The target is a bacterial protein containing a DUF1330 domain. Its site for the binder, a 121-residue nanobody, combines a helical surface with neighbouring beta strands.

Target sequence: MPAYFIVEVHVTNPEPYAAYRDLATASVARHGGRFLARGGAVTALEGDWQPERFVIIEFPSVDAAKAFYTSADYQEALQVRLANSVGKAFIVEGYSPPM

Starting nanobody: QVQLVESGGGLVQAGGSLRLSCAASGFSFRIPQMAWYRQAPGKEREWVAAIFLGLEEIRYADSVKGRFTISRDNAKNTVYLQMNSLKPEDTAVYYCNVDASDPRGFVKAYWGQGTQVTVSA

Here is the predicted structure of the unmutated complex.
């Protein structure tokens, strides 16, 4: 079952944040991930919540997503993200409906 | 105010051991992630080890695996790094790092002042 690593983020320092994007691209590839959304436009439909930037990364499993997040290379990239943005992140297990 | 205070650094001969401590205070929320980084002279800071409480996992950099052990006092927000079989290459300033949520649920990174570890040949 695939899993999704999801980040909602507000970038506070755009130029140093760009370095995070490069590090994250390399780390995602190394850990078998695939970007599904990367800062595309968000259309808010319900609630009083207005998201700014969403990143969605597909991994082959929850364990792969956890291995990515806890890896040395991603943890070092993460510190660049945390210094230059505010946000939330989580992993959600995918759904494969019966055919 | 969030504060991280490292201690336990010092001078030791190769093959020796040191135990680092990091006391975290001023947090109003449980700290889900505590880590150690190090920076050798003229080098970039590198990740060493971390406890991920939300994932119930402990991870180590390959360069220290089998020699270093990270642990946490569950009654305190204190993390330890037991460093065995030290090598001259382990010489660095060691920093405690905490990634913790603010009241709105946004994650922030906090860093200690660092403690010097020197391993002589």
């Amino acid at each position: 079952m695939p899993a999704y690593f999801i980040v909602e983020v507000h970038v506070t320092n755009p130029e140093p944040y760009a370095a995070y994007r490069d590090l994250a691209t390399a780390s995602v590839a190394r850990h078998g991930g695939r970007f599904l959304a990367r800062g595309g436009a968000v259309t808010a439909l319900e609630g009083d919540w207005q998201p700014e930037r969403f990143v969605i990364i597909e991994f082959p499993s929850v364990d792969a997503a956890k291995a990515f997040y806890t890896s040395a290379d991603y943890q070092e990239a993460l510190q660049v993200r945390l210094a230059n943005s505010v946000g939330k992140a989580f992993i959600v297990e995918g759904y494969s409906p019966p055919m | 105010q969030v504060q991280l205070v490292e201690s336990g650094g010092g001078l030791v001969q190769a093959g020796g051991s040191l135990r680092l401590s990091c006391a975290a205070s001023g947090f109003s929320f449980r700290i889900p992630q505590m880590a150690w980084y190090r920076q050798a002279p003229g080098k970039e800071r590198e990740w060493v080890a971390a406890i991920f409480l939300g994932l119930e996992e402990i991870r180590y950099a390959d360069s220290v695996k089998g020699r270093f052990t990270i642990s946490r006092d569950n009654a305190k927000n204190t993390v330890y790094l037991q460093m065995n079989s030290l090598k001259p290459e382990d010489t660095a300033v060691y920093y405690c790092n905490v990634d913790a949520s603010d009241p709105r649920g946004f994650v922030k990174a906090y860093w200690g002042q660092g403690t010097q570890v020197t391993v002589s040949a």

All structures and binding outcomes here come from computation, not measurement. Numbering runs sequentially along each chain rather than following an antibody scheme. Target residues are always labelled as such; all others belong to the nanobody.

At the start, the CDR1 and CDR2 loops and several framework residues face the helical surface, while CDR3 reaches from there to the strand at target Val86 to Lys88. Each round mutates the parent sequence, meaning the best design so far.

Round 1 changes Phe52 to Leu in CDR2 and Asn97 to Tyr in CDR3. Phe52 rests against target Tyr69, Thr70 and Gln75, while Asn97 only grazes target Gln79. When it comes to this pair, predicted binding gets much worse. No reliable bound arrangement emerges, so there are no new contacts to interpret.

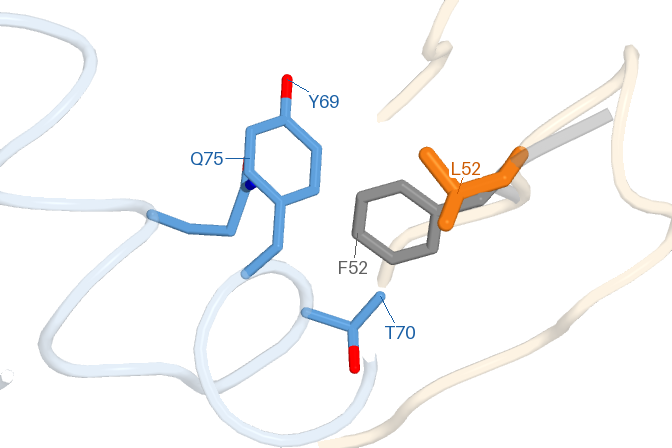
Phe52 to Leu, overlaid on the parent's pose near target Tyr69, Thr70 and Gln75, with the old side chain gray, the new one orange and target residues blue. Here and below, any dashes link polar atoms that lie close in one sampled model; only those that persist from model to model count as bonds in the text.

Round 2 changes Arg59 to Tyr and Asn97 to Ser. Arg59, in CDR2, lies against target Thr70 and hydrogen-bonds to it; Asn97 skims target Gln79. Computed binding after these mutations is far worse than that of the parent sequence. Again the complex is uncertain, though losing arginine's hydrogen bond may contribute.

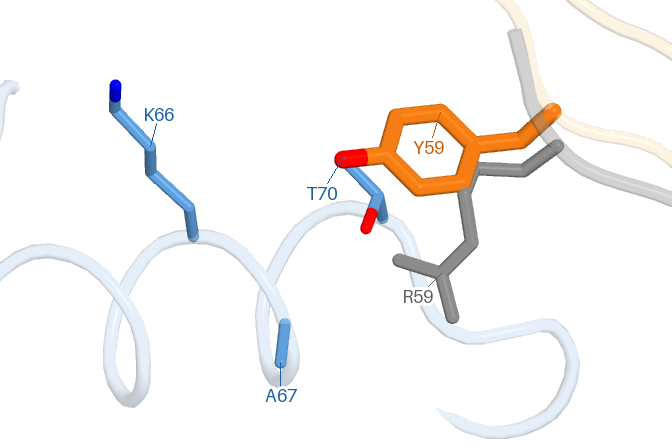
Arg59 to Tyr beside target Lys66, Ala67 and Thr70.

Round 3 changes Glu57 to Ile in CDR2 and Phe106 to Trp in CDR3. Glu57 brushes target Lys66 and Thr70, and Phe106 covers target Val86, Gly87 and Lys88. With both mutations in place, predicted binding rises, and they join the parent sequence. Ile57 settles against target Thr70, while Trp106 keeps the strand contacts and also reaches target Glu8. Both probably bury more surface, and either could account for the gain.

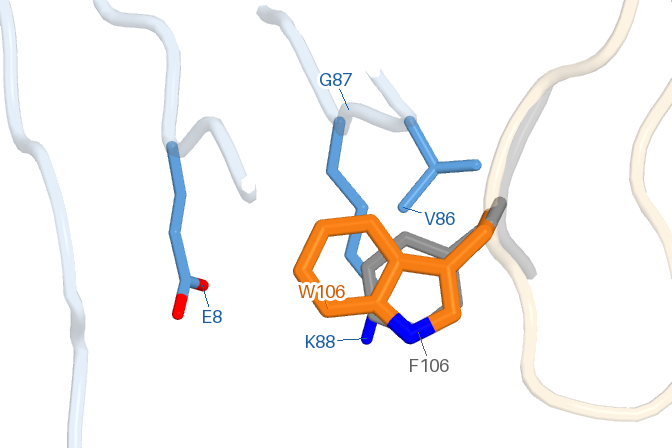
Phe106 to Trp beside target Glu8, Val86, Gly87 and Lys88.

Round 4 changes Leu55 to Tyr in CDR2 and Asp99 to Gly in CDR3. Leu55 leans on target Lys66; Asp99 hydrogen-bonds to target Gln79 and touches target Leu82. This form is predicted to grip the target far less tightly. It cannot be placed with confidence, so contacts offer no explanation.

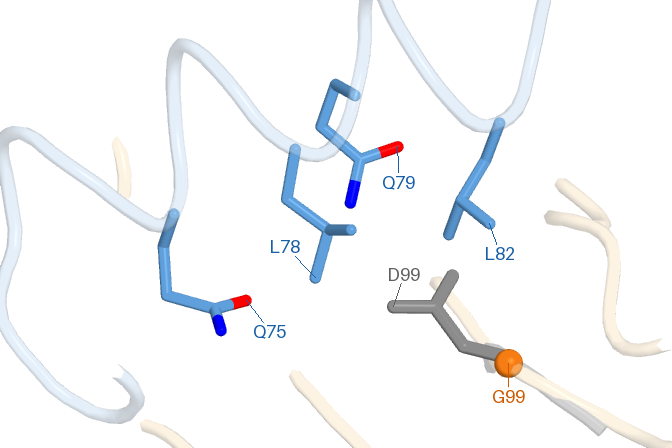
Asp99 to Gly beside target Gln75, Leu78, Gln79 and Leu82.

Round 5 changes Asp99 to Leu and Arg104 to Gly, both in CDR3. Asp99 meets target Gln79 and Leu82 as before, and Arg104 now only skims target Lys88. For this variant, the modelled interface binds better, and both mutations carry forward. Leu99 gives up the hydrogen bond but stays against target Leu82, while framework Tyr37 gains a bond to target Gln79. Gly104 still skims target Lys88. A nonpolar side chain plausibly suits a leucine neighbour better than a carboxylate does, although removing the arginine may also help.

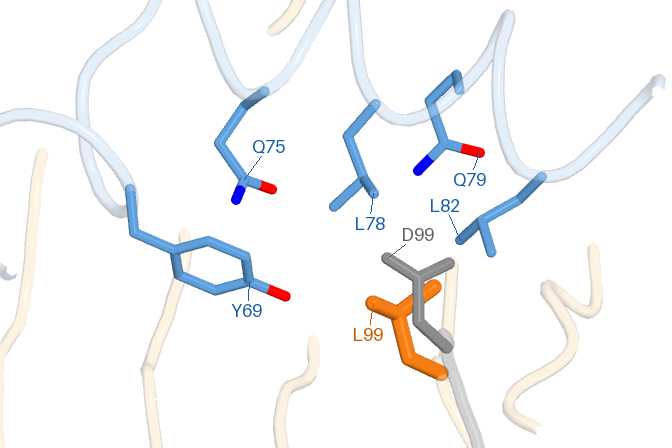
Asp99 to Leu beside target Tyr69, Gln75, Leu78, Gln79 and Leu82.

Round 6 changes Phe52 to Lys and Trp106 back to Phe. Phe52 sits on target Tyr69, Thr70 and Gln75, and Trp106 spans target Glu8 and Val86 to Lys88. Given these mutations, the variant is expected to fall far short of the parent sequence in binding. No dependable pose results. Since the starting design accommodates Phe106, the charged Lys52 is the stronger suspect.

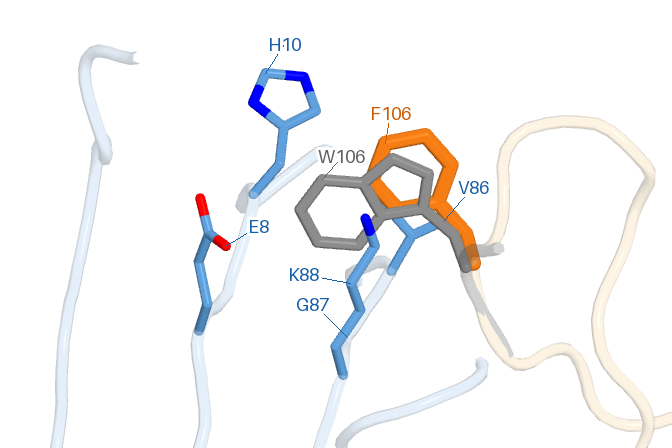
Trp106 to Phe, overlaid on the parent's pose near target Glu8, His10 and Val86 to Lys88.

Round 7 changes Trp106 to Thr and Ala109 to Met in CDR3. Trp106 covers the target's strands, and Ala109 touches target Leu82. Here, predicted binding gets much worse. Thr106 reaches only target Val86. Met109 contacts target Leu78, Gln79 and Leu82, but framework Tyr37 loses its bond to the backbone of target Gln75, and Trp47 lets go of target Glu76. The smaller residue probably uncovers the strands, while the larger may displace the framework.

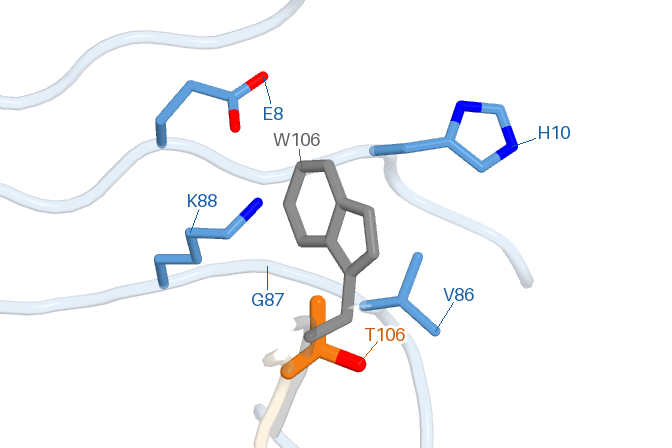
Trp106 to Thr beside target Glu8, His10 and Val86 to Lys88.

Round 8 changes Gln33 to Leu in CDR1 and Trp106 to Lys. In this parent sequence, Gln33 hydrogen-bonds to target Tyr69 and Gln75, and Trp106 lies across the strands. Computed binding afterwards is far worse than the parent's. Leu33 merely grazes target Gln75, and Lys106 contacts only target Val86. Leucine's side chain cannot hydrogen-bond and lysine lacks a broad ring, so both may cost something.

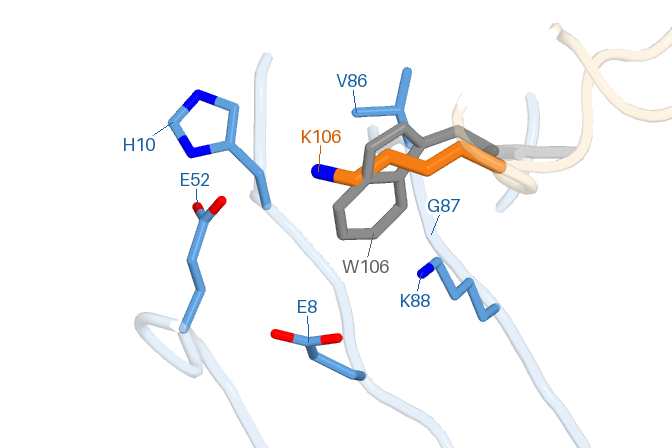
Trp106 to Lys beside target Glu8, His10, Glu52 and Val86 to Lys88.

Round 9 changes Pro32 to Asn in CDR1 and Val107 to Thr in CDR3. Pro32 has no lasting target contact, while Val107 shares a backbone hydrogen bond with target Gly87. With these in place, predicted binding rises, and both are kept. Thr107 retains that bond, adds another to the backbone of target Gly87 and touches target Leu82. Asn32 stays off the interface, and Ile57 loses its contact with target Thr70. Threonine offers valine's branched shape plus a hydroxyl, which may suit a strand edge, though Asn32 could act indirectly.

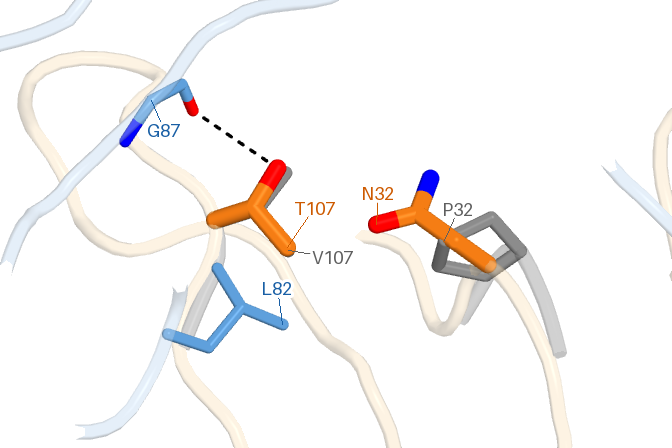
Val107 to Thr and Pro32 to Asn, with target Leu82 and Gly87.

Round 10 changes Phe52 to Asp and, in CDR3, Gly105 to Tyr. Phe52 rests on target Tyr69, Thr70 and Gln75; Gly105 brushes target Gly87 and Lys88. This form is predicted to grip far less tightly. Asp52 scarcely reaches target Tyr69 and Tyr105 adds no contact, although Ile57 now meets target Lys66. A short, charged side chain probably cannot replace the ring.

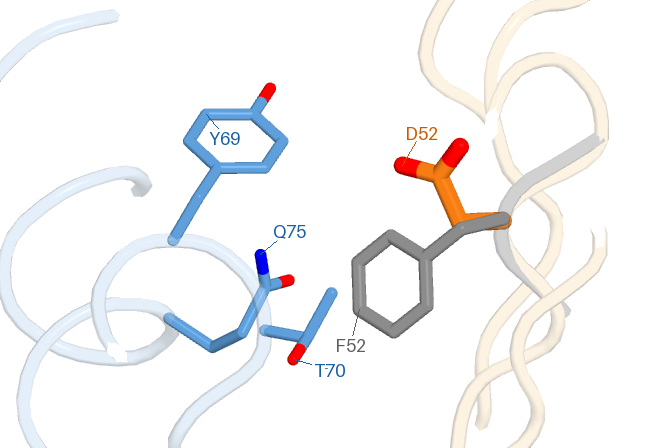
Phe52 to Asp beside target Tyr69, Thr70 and Gln75.

Round 11 changes Phe52 to Tyr on that helical patch and Gly105 to Thr beside target Gly87 and Lys88. For this variant, the modelled interface binds much worse. Tyr52 keeps the ring's contacts and adds a hydrogen bond to the backbone of target Thr70. Thr105 only grazes target Lys88, and Thr107 leaves target Leu82. These contacts do not readily explain so large a drop; the hydroxyl may be awkward to bury, or the loop may need glycine's flexibility.

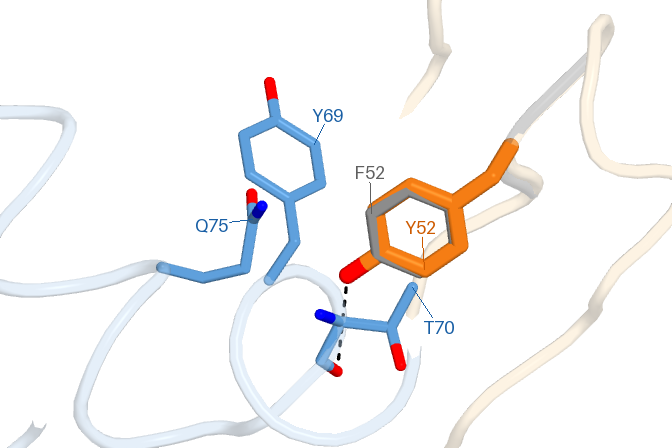
Phe52 to Tyr beside target Tyr69, Thr70 and Gln75.

Round 12 changes Phe52 to Asp and Gly105 to Ala, again replacing the ring on the helical patch and the glycine skimming the strand. The variant is expected to fall far short of the parent sequence in binding. Asp52 hardly touches target Tyr69. Contacts appear between Ala105 and target Lys88, Ile57 and target Thr70, Trp106 and target His10, and Lys108 and target Val86, but apparently cannot compensate.

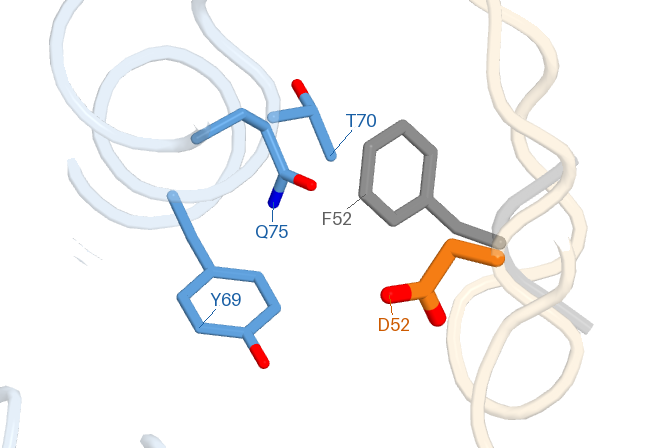
Phe52 to Asp, shown with target Tyr69, Thr70 and Gln75.

Round 13 changes Gly54 to Pro and Glu56 to Asp, at CDR2 positions without persistent target contacts. When it comes to these mutations, predicted binding stays about where it was, and the parent sequence is retained. Neither new residue engages the target, which probably explains the tolerance.

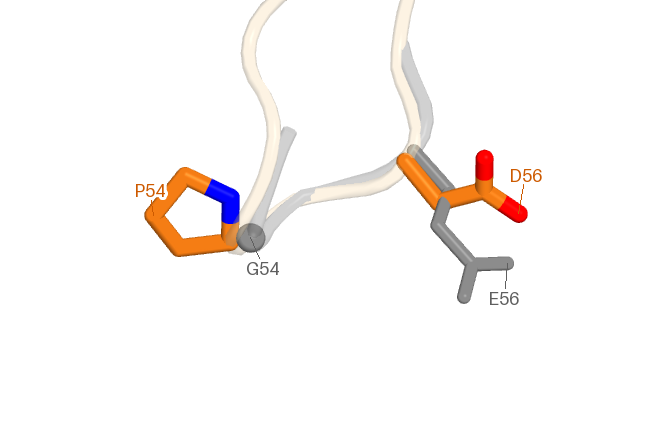
Gly54 to Pro and Glu56 to Asp, with no target residue near enough to draw.

Round 14 changes Phe52 to Ser and Asn97 to Arg. Phe52 covers its helical patch, and Asn97 by now hydrogen-bonds to target Gln79. Computed binding is far worse than that of the parent sequence. Ser52 just brushes target Thr70, and Arg97 bonds to target Gln75 instead. Tyr37 loses its bond to target Gln79, while Trp47 and Thr107 lose packing against target Glu76 and Leu82, respectively. Such scattered losses suggest that the nanobody sits differently.

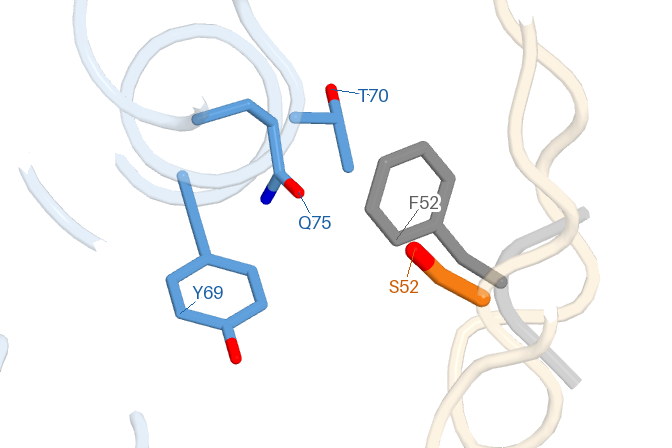
Phe52 to Ser beside target Tyr69, Thr70 and Gln75.

Round 15 changes Gln33 to Asn and Phe52 to Leu. Both old residues engage target Gln75, by a hydrogen bond and by packing, respectively. With these in place, predicted binding falls steeply. Asn33 only skims target Tyr69 and Gln75, and Leu52 keeps just target Tyr69 and Thr70. Tyr37 and Trp47 lose their bonds to target Gln75 and Glu76. The shorter side chains seem to leave target Gln75 unsupported.

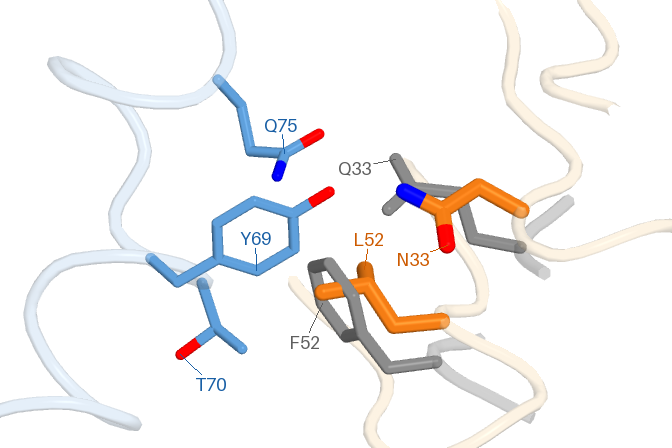
Phe52 to Leu and Gln33 to Asn beside target Tyr69, Thr70 and Gln75.

Round 16 changes Arg59 to Ser and Leu99 to Arg. Arg59 hydrogen-bonds to target Thr70, and Leu99 rests against target Leu82. This form is predicted to grip far less tightly. Ser59 bonds to the backbone of target Thr70, Arg99 engages target Gln75, Leu78 and Leu82, and Ile57 and Trp106 gain contacts. However, Tyr37 and Asn97 lose their bonds to target Gln79, and framework Trp111 loses its packing there. Disturbing that cluster may outweigh the gains.

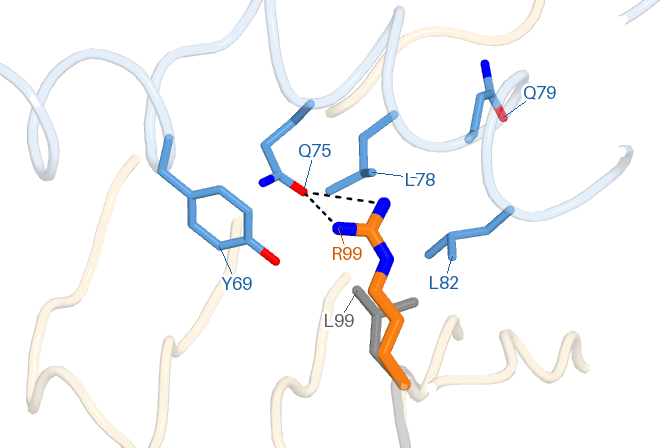
Leu99 to Arg beside target Tyr69, Gln75, Leu78, Gln79 and Leu82.

The best design is the one from round 9, carrying Pro32 to Asn, Glu57 to Ile, Asp99 to Leu, Arg104 to Gly, Phe106 to Trp and Val107 to Thr. It is predicted to bind far better than the starting nanobody, with a confidently modelled interface.

Final sequence: QVQLVESGGGLVQAGGSLRLSCAASGFSFRINQMAWYRQAPGKEREWVAAIFLGLEIIRYADSVKGRFTISRDNAKNTVYLQMNSLKPEDTAVYYCNVLASDPGGWTKAYWGQGTQVTVSA

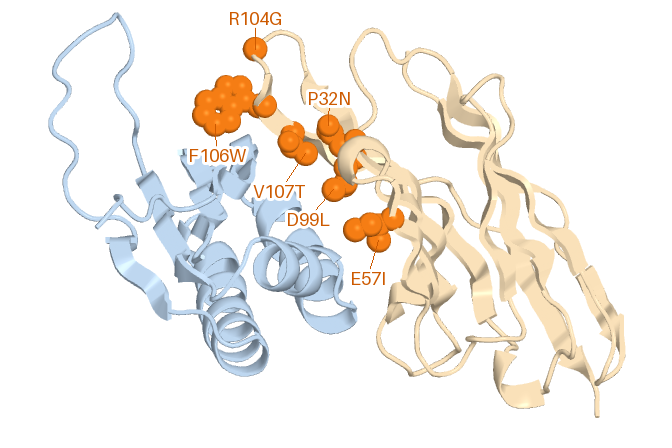
The final complex, with the target pale blue, the nanobody pale orange and side chains that differ from the start as orange spheres.

Because mutations come in pairs, each position's preference is an inference. On the helical surface, the predictions favor Phe52 against target Tyr69, Thr70 and Gln75, supported by hydrogen bonds from the long polar side chains of Gln33 and Arg59 and by packing from Trp47 and Leu55. They also favor Tyr37, Asn97 and Trp111 around target Gln79, with nonpolar Leu99 and small Ala109 beside target Leu82. On the strands, they favor a broad aromatic at 106 and a threonine at 107 that hydrogen-bonds to target Gly87.

The predictions argue against replacing Phe52 or Gly105, putting a small or charged residue at 106, and adding long side chains at 97, 99 or 109 whose new contacts come at the expense of the framework's hold on the target.